# Fitting a nanobody to a bacterial URI domain protein

The target is a putative bacterial endonuclease containing a URI domain: MAAMAAAKSDVWFVYVARCADRTLYTGIARDVATRIAQHDAGKGARYTRGRGPLVVCAVRRCKSKTEALRLEIAVKKLPREEKEVLHDARRFRALARKLESERTQPKARARSKMKA

The binder is a nanobody that starts from this sequence: EVQLVESGGGLVQPGGSLTLSCAASGSTSGLFNMAWYRQAPGKKRELVAGITIGGGAQYMDSVKGRFTISRDNAKNSVYLQMNSLRAEDTAVYYCAALRSERAQELYWGQGTLVTVSS

Structure prediction before any mutation:
Amino acid sequence: MAAMAAAKSDVWFVYVARCADRTLYTGIARDVATRIAQHDAGKGARYTRGRGPLVVCAVRRCKSKTEALRLEIAVKKLPREEKEVLHDARRFRALARKLESERTQPKARARSKMKA
Amino acid sequence: EVQLVESGGGLVQPGGSLTLSCAASGSTSGLFNMAWYRQAPGKKRELVAGITIGGGAQYMDSVKGRFTISRDNAKNSVYLQMNSLRAEDTAVYYCAALRSERAQELYWGQGTLVTVSS
């Protein structure tokens, strides 16, 4: 069987890019360089249309699309100041670890708040 | 692994010019995003200018019209031409690069000091 060739196809990246108007865009891709080229050519997301060139400021490798989608959502919710420090890999990793911890433990605190 | 080495920093009077250079070595295939950051004492490191592999450039507002970023893809090098320097441009300038296939974090140089003072 060709097991050695199939194992590495599921890697996805979460990236944060600075648009030309200084807004921050968060996305996922299998190949960040190709995706940024699409954004710069106006073929990417509608949000980035006319806002190129995009400069990637932060990136994190994820082992699956599902992990990348979860992390993308979390990054989009961050205030700008917290997005701007994700170029520090320790901070990006800490966010990812927090999300994994929340996924593997029930959210009893959140449900308690809802009862109040 | 990518190694980044900056050069060209120094002492310059207000209104003067400097050119910073950054050469990448090691596993440089796939470098697509290169940038200059700076950090003044007591401040956060901030993006000064960035450049894509296709040559598209961005600048922070305070340096637009004064600084120009450029790159030489064959040499895996990025440059920052700094003109009309001001005291507030005083900082350690860091080169940063992103490699698509190993893009878990930015690669950083050691920094080069720029001092703008009379």

The site combines hydrophobic target residues on strands (Val55, Val56, Val59) and a helix (Val32, Ala33) with the more polar Arg18, Arg22 and His87. The nanobody meets it with its three binding loops, CDR1 to CDR3, and part of its framework. Numbering runs sequentially along each chain, without an antibody scheme.

All structures and effects on binding here are computed, not measured. Each step makes its substitutions in the best design so far.

## 1. What does I51V/L106I do?

The pair comes out ahead in the prediction and is carried forward. In CDR3, Leu106 lies against target His87, whereas Ile106 rests on target Ala58 and Val59. Branching closer to the backbone may suit that strand. CDR2 position 51 only grazes target Val55 either way, though neither substitution is tested alone.

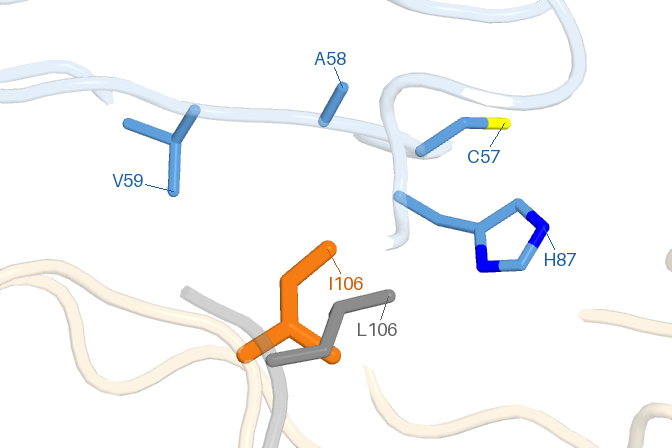
L106I beside target Ala58, Val59 and His87, with the old side chain gray, the new one orange and target residues blue. Only one of the repeated predictions is pictured each time, with dashes for its possible hydrogen bonds; the text goes by what most predictions agree on, which may be fewer bonds.

## 2. How does S100P/I106L fare?

It comes out far behind in the prediction and is dropped. Beforehand, CDR3 Ser100 sits against target Ala33, and binder Ile106 against target Ala58 and Val59. The variant cannot be placed reliably. Proline restricts the backbone and may distort the loop, but its effect is mixed with the leucine's.

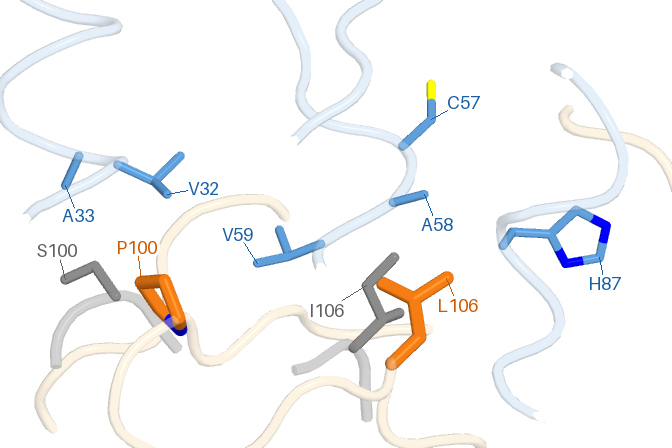
S100P/I106L near target Ala33, Ala58 and Val59.

## 3. What about V51I/S100A?

This variant falls far behind, with no dependable predicted complex. Binder position 51 regains its starting isoleucine, while Ser100, next to target Ala33, loses its hydroxyl. That group might support the loop's shape, but the contacts do not explain so large a drop.

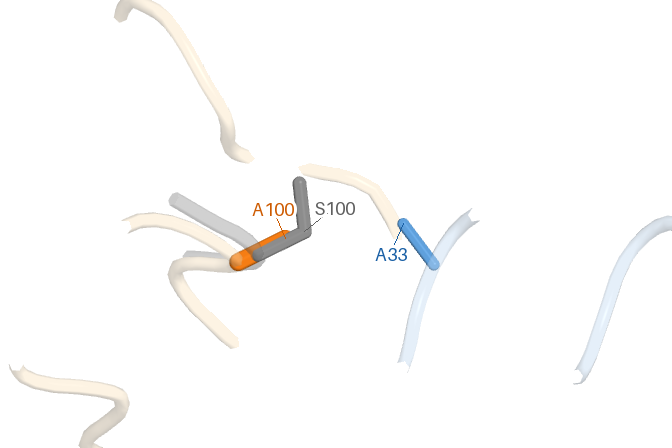
S100A next to target Ala33.

## 4. Where does G56M/Y59E land?

The prediction puts it far behind and finds no convincing fit. In CDR2, Gly56 only brushes target Pro53, and Tyr59 only brushes target Arg18. Glutamate might seem a natural partner for arginine, but it also removes an aromatic ring that may support the nanobody itself. Either substitution could be responsible.

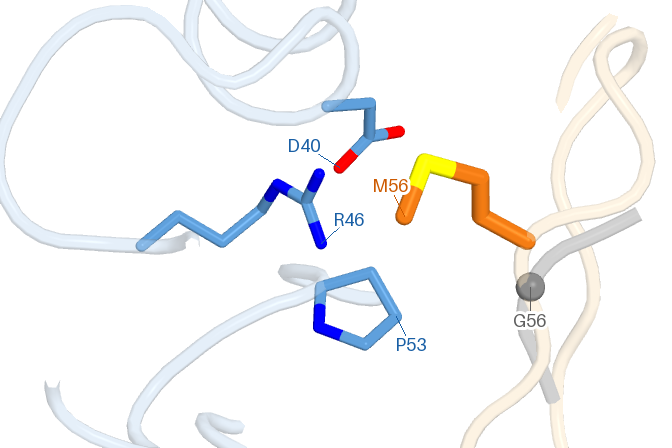
G56M among target Asp40, Arg46 and Pro53.

## 5. What happens with G56I/Q104D?

It comes out far behind in the prediction, its placement uncertain. CDR3 Gln104 had rested on target Phe13 and Val32 and hydrogen-bonded to the latter's backbone. Aspartate is shorter, charged and lacks the amide's hydrogen-bond donor, so it may not fill that role. Binder Ile56 also adds bulk near target Pro53, leaving the cause open.

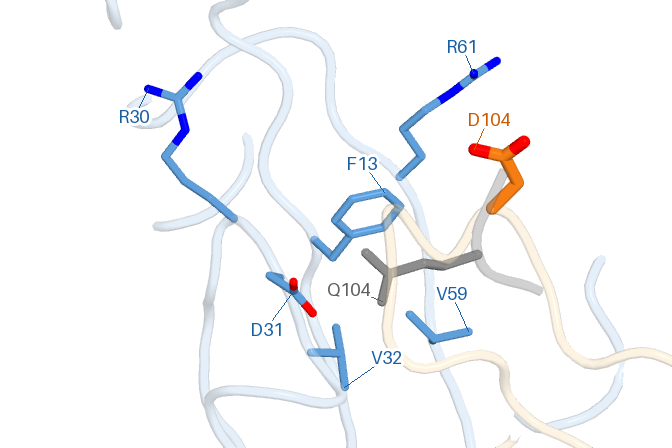
Q104D near target Phe13, Arg30 and Val32.

## 6. How does F32S/G56A compare?

This pair lands far behind, without a trustworthy predicted structure. CDR1 Phe32 had covered Ala33 and Ile36 on the target helix, and a small, polar serine would probably leave that patch exposed. The effect of the methyl added at binder position 56 cannot be separated out.

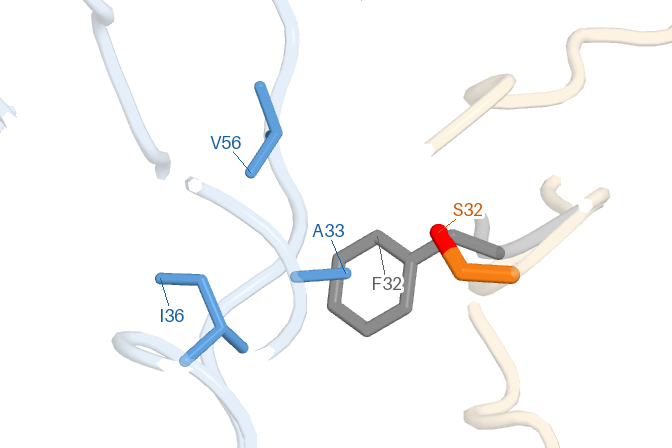
F32S beside target Ala33, Ile36 and Val56.

## 7. What comes of G56R/L98F?

It comes out ahead in the prediction and becomes the best design so far. Where glycine hardly reached the target, binder Arg56 lies on target Pro53 and hydrogen-bonds to the backbones of Asp40 and Gly52. Binder Thr52 now meets that proline too.

In CDR3, Phe98 keeps leucine's contact with target Val56 and extends to Val32 and Ala33, plausibly because its larger ring spans strand and helix. Both substitutions may contribute.

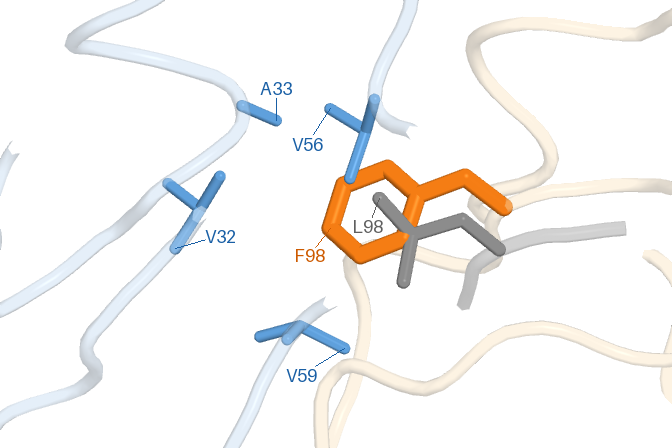
L98F among target Val32, Ala33, Val56 and Val59.

## 8. What is the effect of G50Y/A103V?

The variant trails far behind in the prediction and has no reliable docking position. Binder Gly50 and Ala103 had only skimmed target Val55 and Phe13, respectively. Both replacements are larger, so crowding is a possible cause: a light contact need not mean spare room.

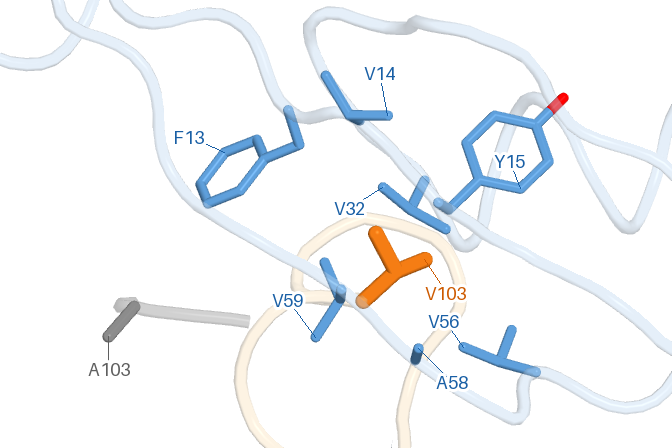
A103V, overlaid on the earlier design's pose, near target Phe13, Val32 and Val59.

## 9. How does R56H/Q104D do?

It comes out far behind, and the predicted arrangement is unreliable. Binder Arg56 had hydrogen-bonded to the target backbone at Asp40 and Gly52, and binder Gln104 at Arg30 and Val32. Shorter side chains may not reach. Q104D also features in step 5, which casts suspicion on it without isolating it.

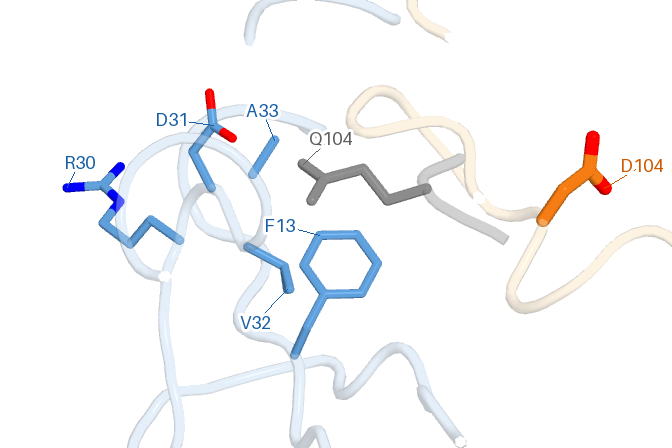
Q104D, overlaid on the earlier design's pose, beside target Phe13, Arg30 and Val32.

## 10. What does R56L/I106L change?

The prediction comes out about level, so the best design so far stays. Binder Leu56 keeps the contact with target Pro53 but gives up arginine's hydrogen bonds. Binder Leu106 touches only target Cys57, where isoleucine runs from Val56 to Val59. The thinner contacts do not explain the tie, but it suggests that neither Arg56 nor Ile106 is indispensable here.

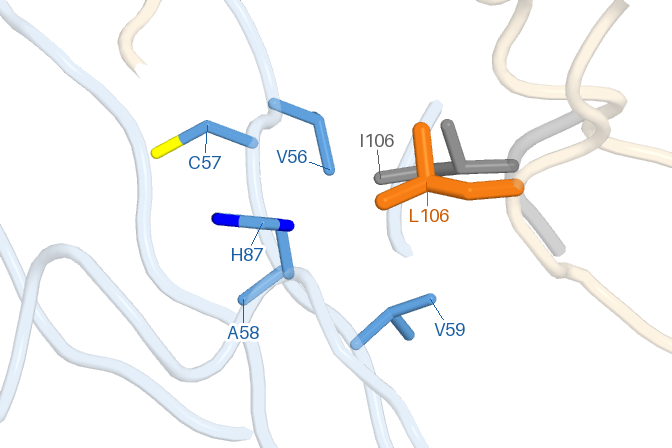
I106L along target Val56 to Val59, with His87.

## 11. Where does V51M/F98L stand?

It comes out far behind in the prediction. Binder Leu98 still meets target Val56 but loses the ring's reach to Val32 and Ala33, while binder Met51 makes no consistent contact. Elsewhere, binder Phe32 leaves target Ile36, and binder Gln104 loses its hydrogen bond to target Arg30. The hold around the helix seems to loosen, perhaps through the smaller side chain at 98, though methionine may contribute indirectly.

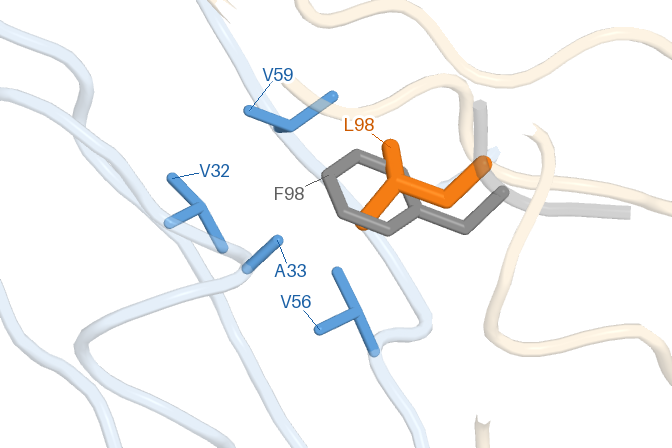
F98L facing target Val32, Ala33 and Val56.

## 12. What about F98L/Q104E?

The pair finishes far behind, with no credible predicted complex. The binder loses the ring that touches target Val32 and Ala33. Glutamate keeps glutamine's length at binder position 104, but it normally cannot donate a hydrogen bond, which may break the link to the target backbone.

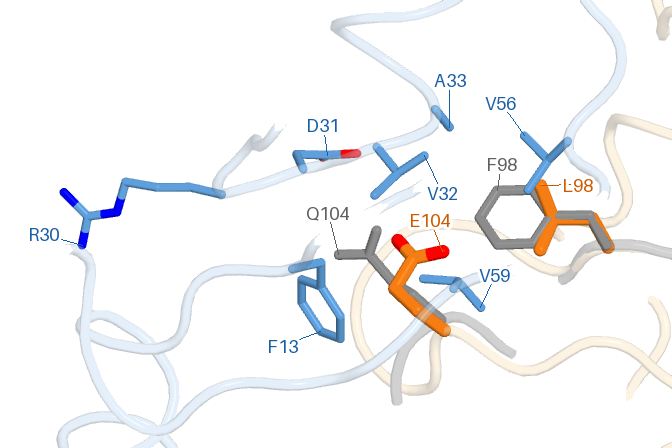
F98L/Q104E, overlaid on the earlier design's pose, near target Phe13, Arg30, Val32 and Val56.

## 13. How does N33Y/Q58L fare?

The prediction leaves it far behind and cannot settle its position. CDR1 Asn33 had hydrogen-bonded to the backbone of target Val56, and CDR2 Gln58 to those of target Arg18 and Pro53, both while touching target Val55. Leucine's side chain cannot hydrogen-bond, and tyrosine is much bulkier than asparagine, so either could disrupt this arrangement.

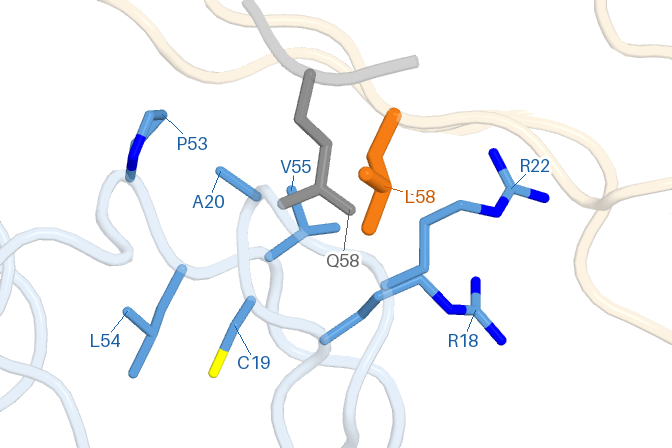
Q58L beside target Arg18, Pro53 and Val55.

## 14. What happens with N33E/F98V?

This variant comes out far behind, lacking a dependable predicted fit. Glutamate brings a negative charge to where binder Asn33 met the backbone of target Val56. Valine at binder position 98 remains hydrophobic but is probably too short to span target Val32 and Val56. Their individual costs are unknown.

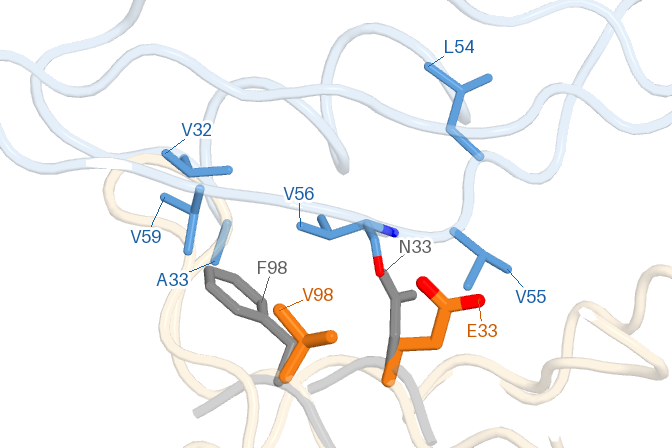
N33E/F98V, overlaid on the earlier design's pose, near target Val32, Val55 and Val56.

## 15. What does N33Q/Q104A do?

It comes out behind in the prediction and is not kept. Binder Gln33 preserves the hydrogen bond to target Val56, consistent with an amide suiting this spot. Binder Ala104 still touches target Phe13 but loses the backbone bonds to Arg30 and Val32. That loss is a plausible cause, although binder Thr52 also parts from target Pro53.

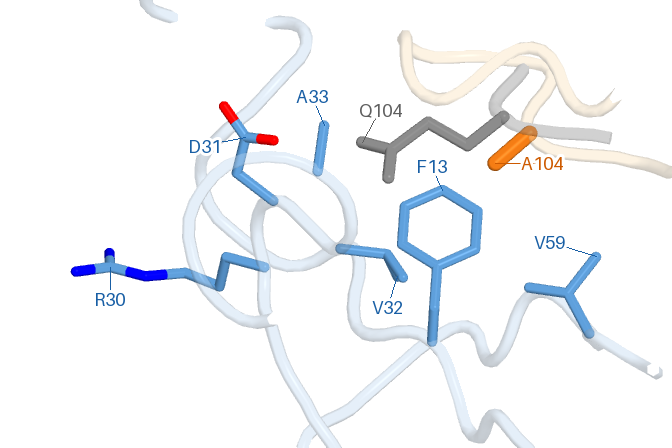
Q104A beside target Phe13, Arg30 and Val32.

## 16. How does A35R/I106M compare?

The pair falls far behind in the prediction, with no clear binding arrangement. Binder Ala35 had grazed target Val55, and a long, charged arginine may be hard to accommodate there. Methionine also replaces binder Ile106 with a more flexible chain, which may fit target Val56 to Val59 differently.

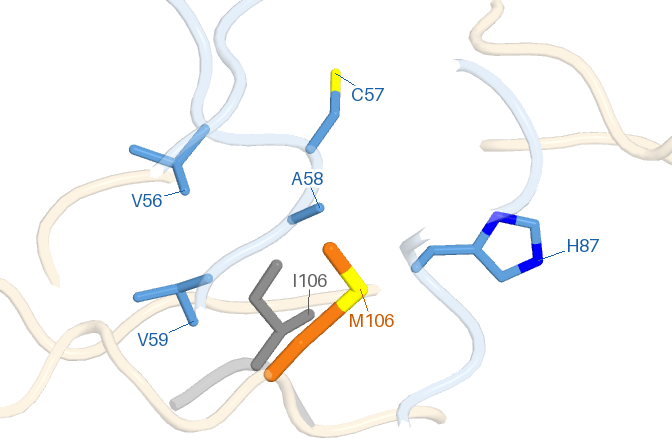
I106M, overlaid on the earlier design's pose, along target Val56 to Val59.

## 17. Where does N33L/Y59M land?

It lands far behind, and its predicted placement is doubtful. Leucine is near binder Asn33 in size but lacks the amide that bonds to target Val56, so hydrophobicity alone may not suffice. Binder Tyr59 has no consistent target contact beforehand, though replacing it could affect the nanobody's own structure.

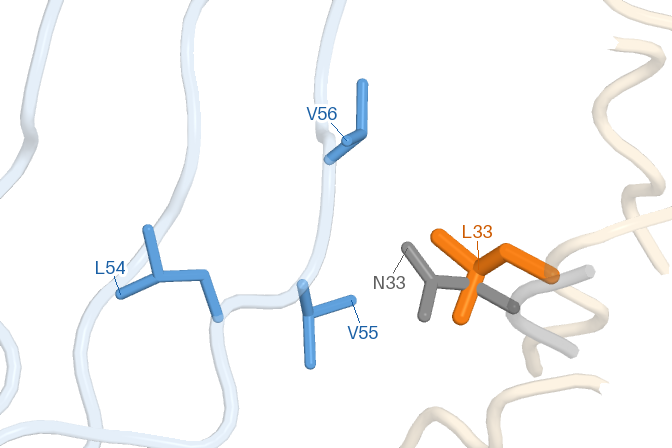
N33L next to target Leu54, Val55 and Val56.

## 18. What comes of V51I/R102Y?

This pair comes out ahead in the prediction and is kept. The contacts do not show why. Binder Ile51 brushes target Val55 as valine did, neither residue at CDR3 position 102 touches the target consistently, and binder Phe98 even loses target Ala33. An effect on loop shape or charge is possible. Since V51I is tolerated here, S100A looks the likelier problem in step 3.

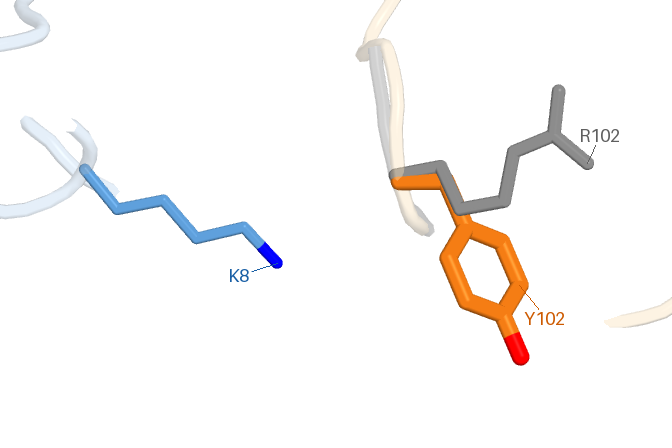
R102Y with target Lys8.

## 19. How does F98W/E105D do?

It comes out far behind in the prediction, without a reliable complex. Binder Phe98 had nestled among target Val32, Val56 and Val59, where tryptophan may be too large. Shortening binder Glu105, which skims target Val59, could also disturb CDR3.

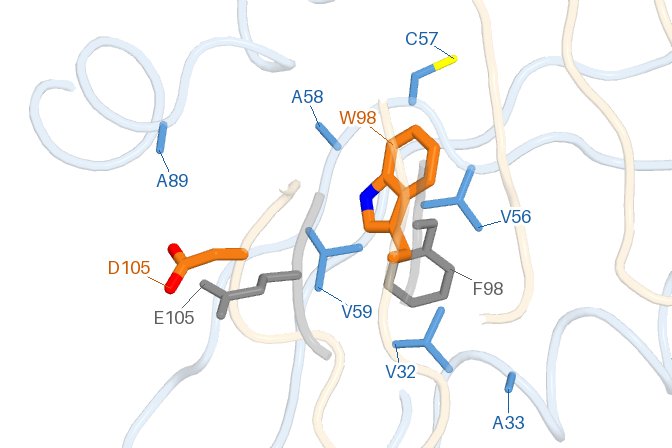
F98W/E105D near target Val32, Val56 and Val59.

## What this target wants from a binder

The best design overall is the one from step 18: EVQLVESGGGLVQPGGSLTLSCAASGSTSGLFNMAWYRQAPGKKRELVAGITIGGRAQYMDSVKGRFTISRDNAKNSVYLQMNSLRAEDTAVYYCAAFRSEYAQEIYWGQGTLVTVSS

It differs from the start by G56R/L98F/R102Y/L106I and comes out far ahead of it in the prediction, with a confidently modelled interface.

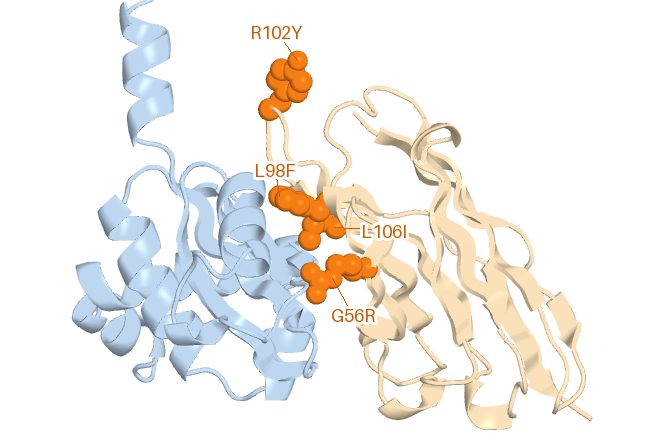
The final complex, with the target pale blue, the binder pale orange and side chains that differ from the start as orange spheres.

The predictions favor a hydrophobic center of the right size. Binder Phe98 sits among target Val32, Val56 and Val59, binder Phe32 covers target Ala33 and Ile36, and binder Ile106 follows target Cys57 to Val59. Once Phe98 is present, every pair that swaps it for leucine, valine or tryptophan falls far behind.

Around that center, they favor neutral amides that hydrogen-bond to the target backbone: binder Asn33 to target Val56, binder Gln58 to target Arg18 and Pro53, and binder Gln104 to target Arg30 and Val32. Binder position 56 can meet target Pro53 with either arginine or leucine. The framework contributes too, with Asp61 forming a salt bridge to target Arg22, and Tyr37, Arg45 and Trp108 gathering around the target's His87.

The predictions argue against acidic residues at binder positions 33 and 104, loss of the amides or Phe32, added bulk at 35, 50 and 103, and replacement of Ser100 or Tyr59. Because every substitution comes with a partner, these remain inferences, best supported where the pattern repeats, as at positions 33, 98 and 104.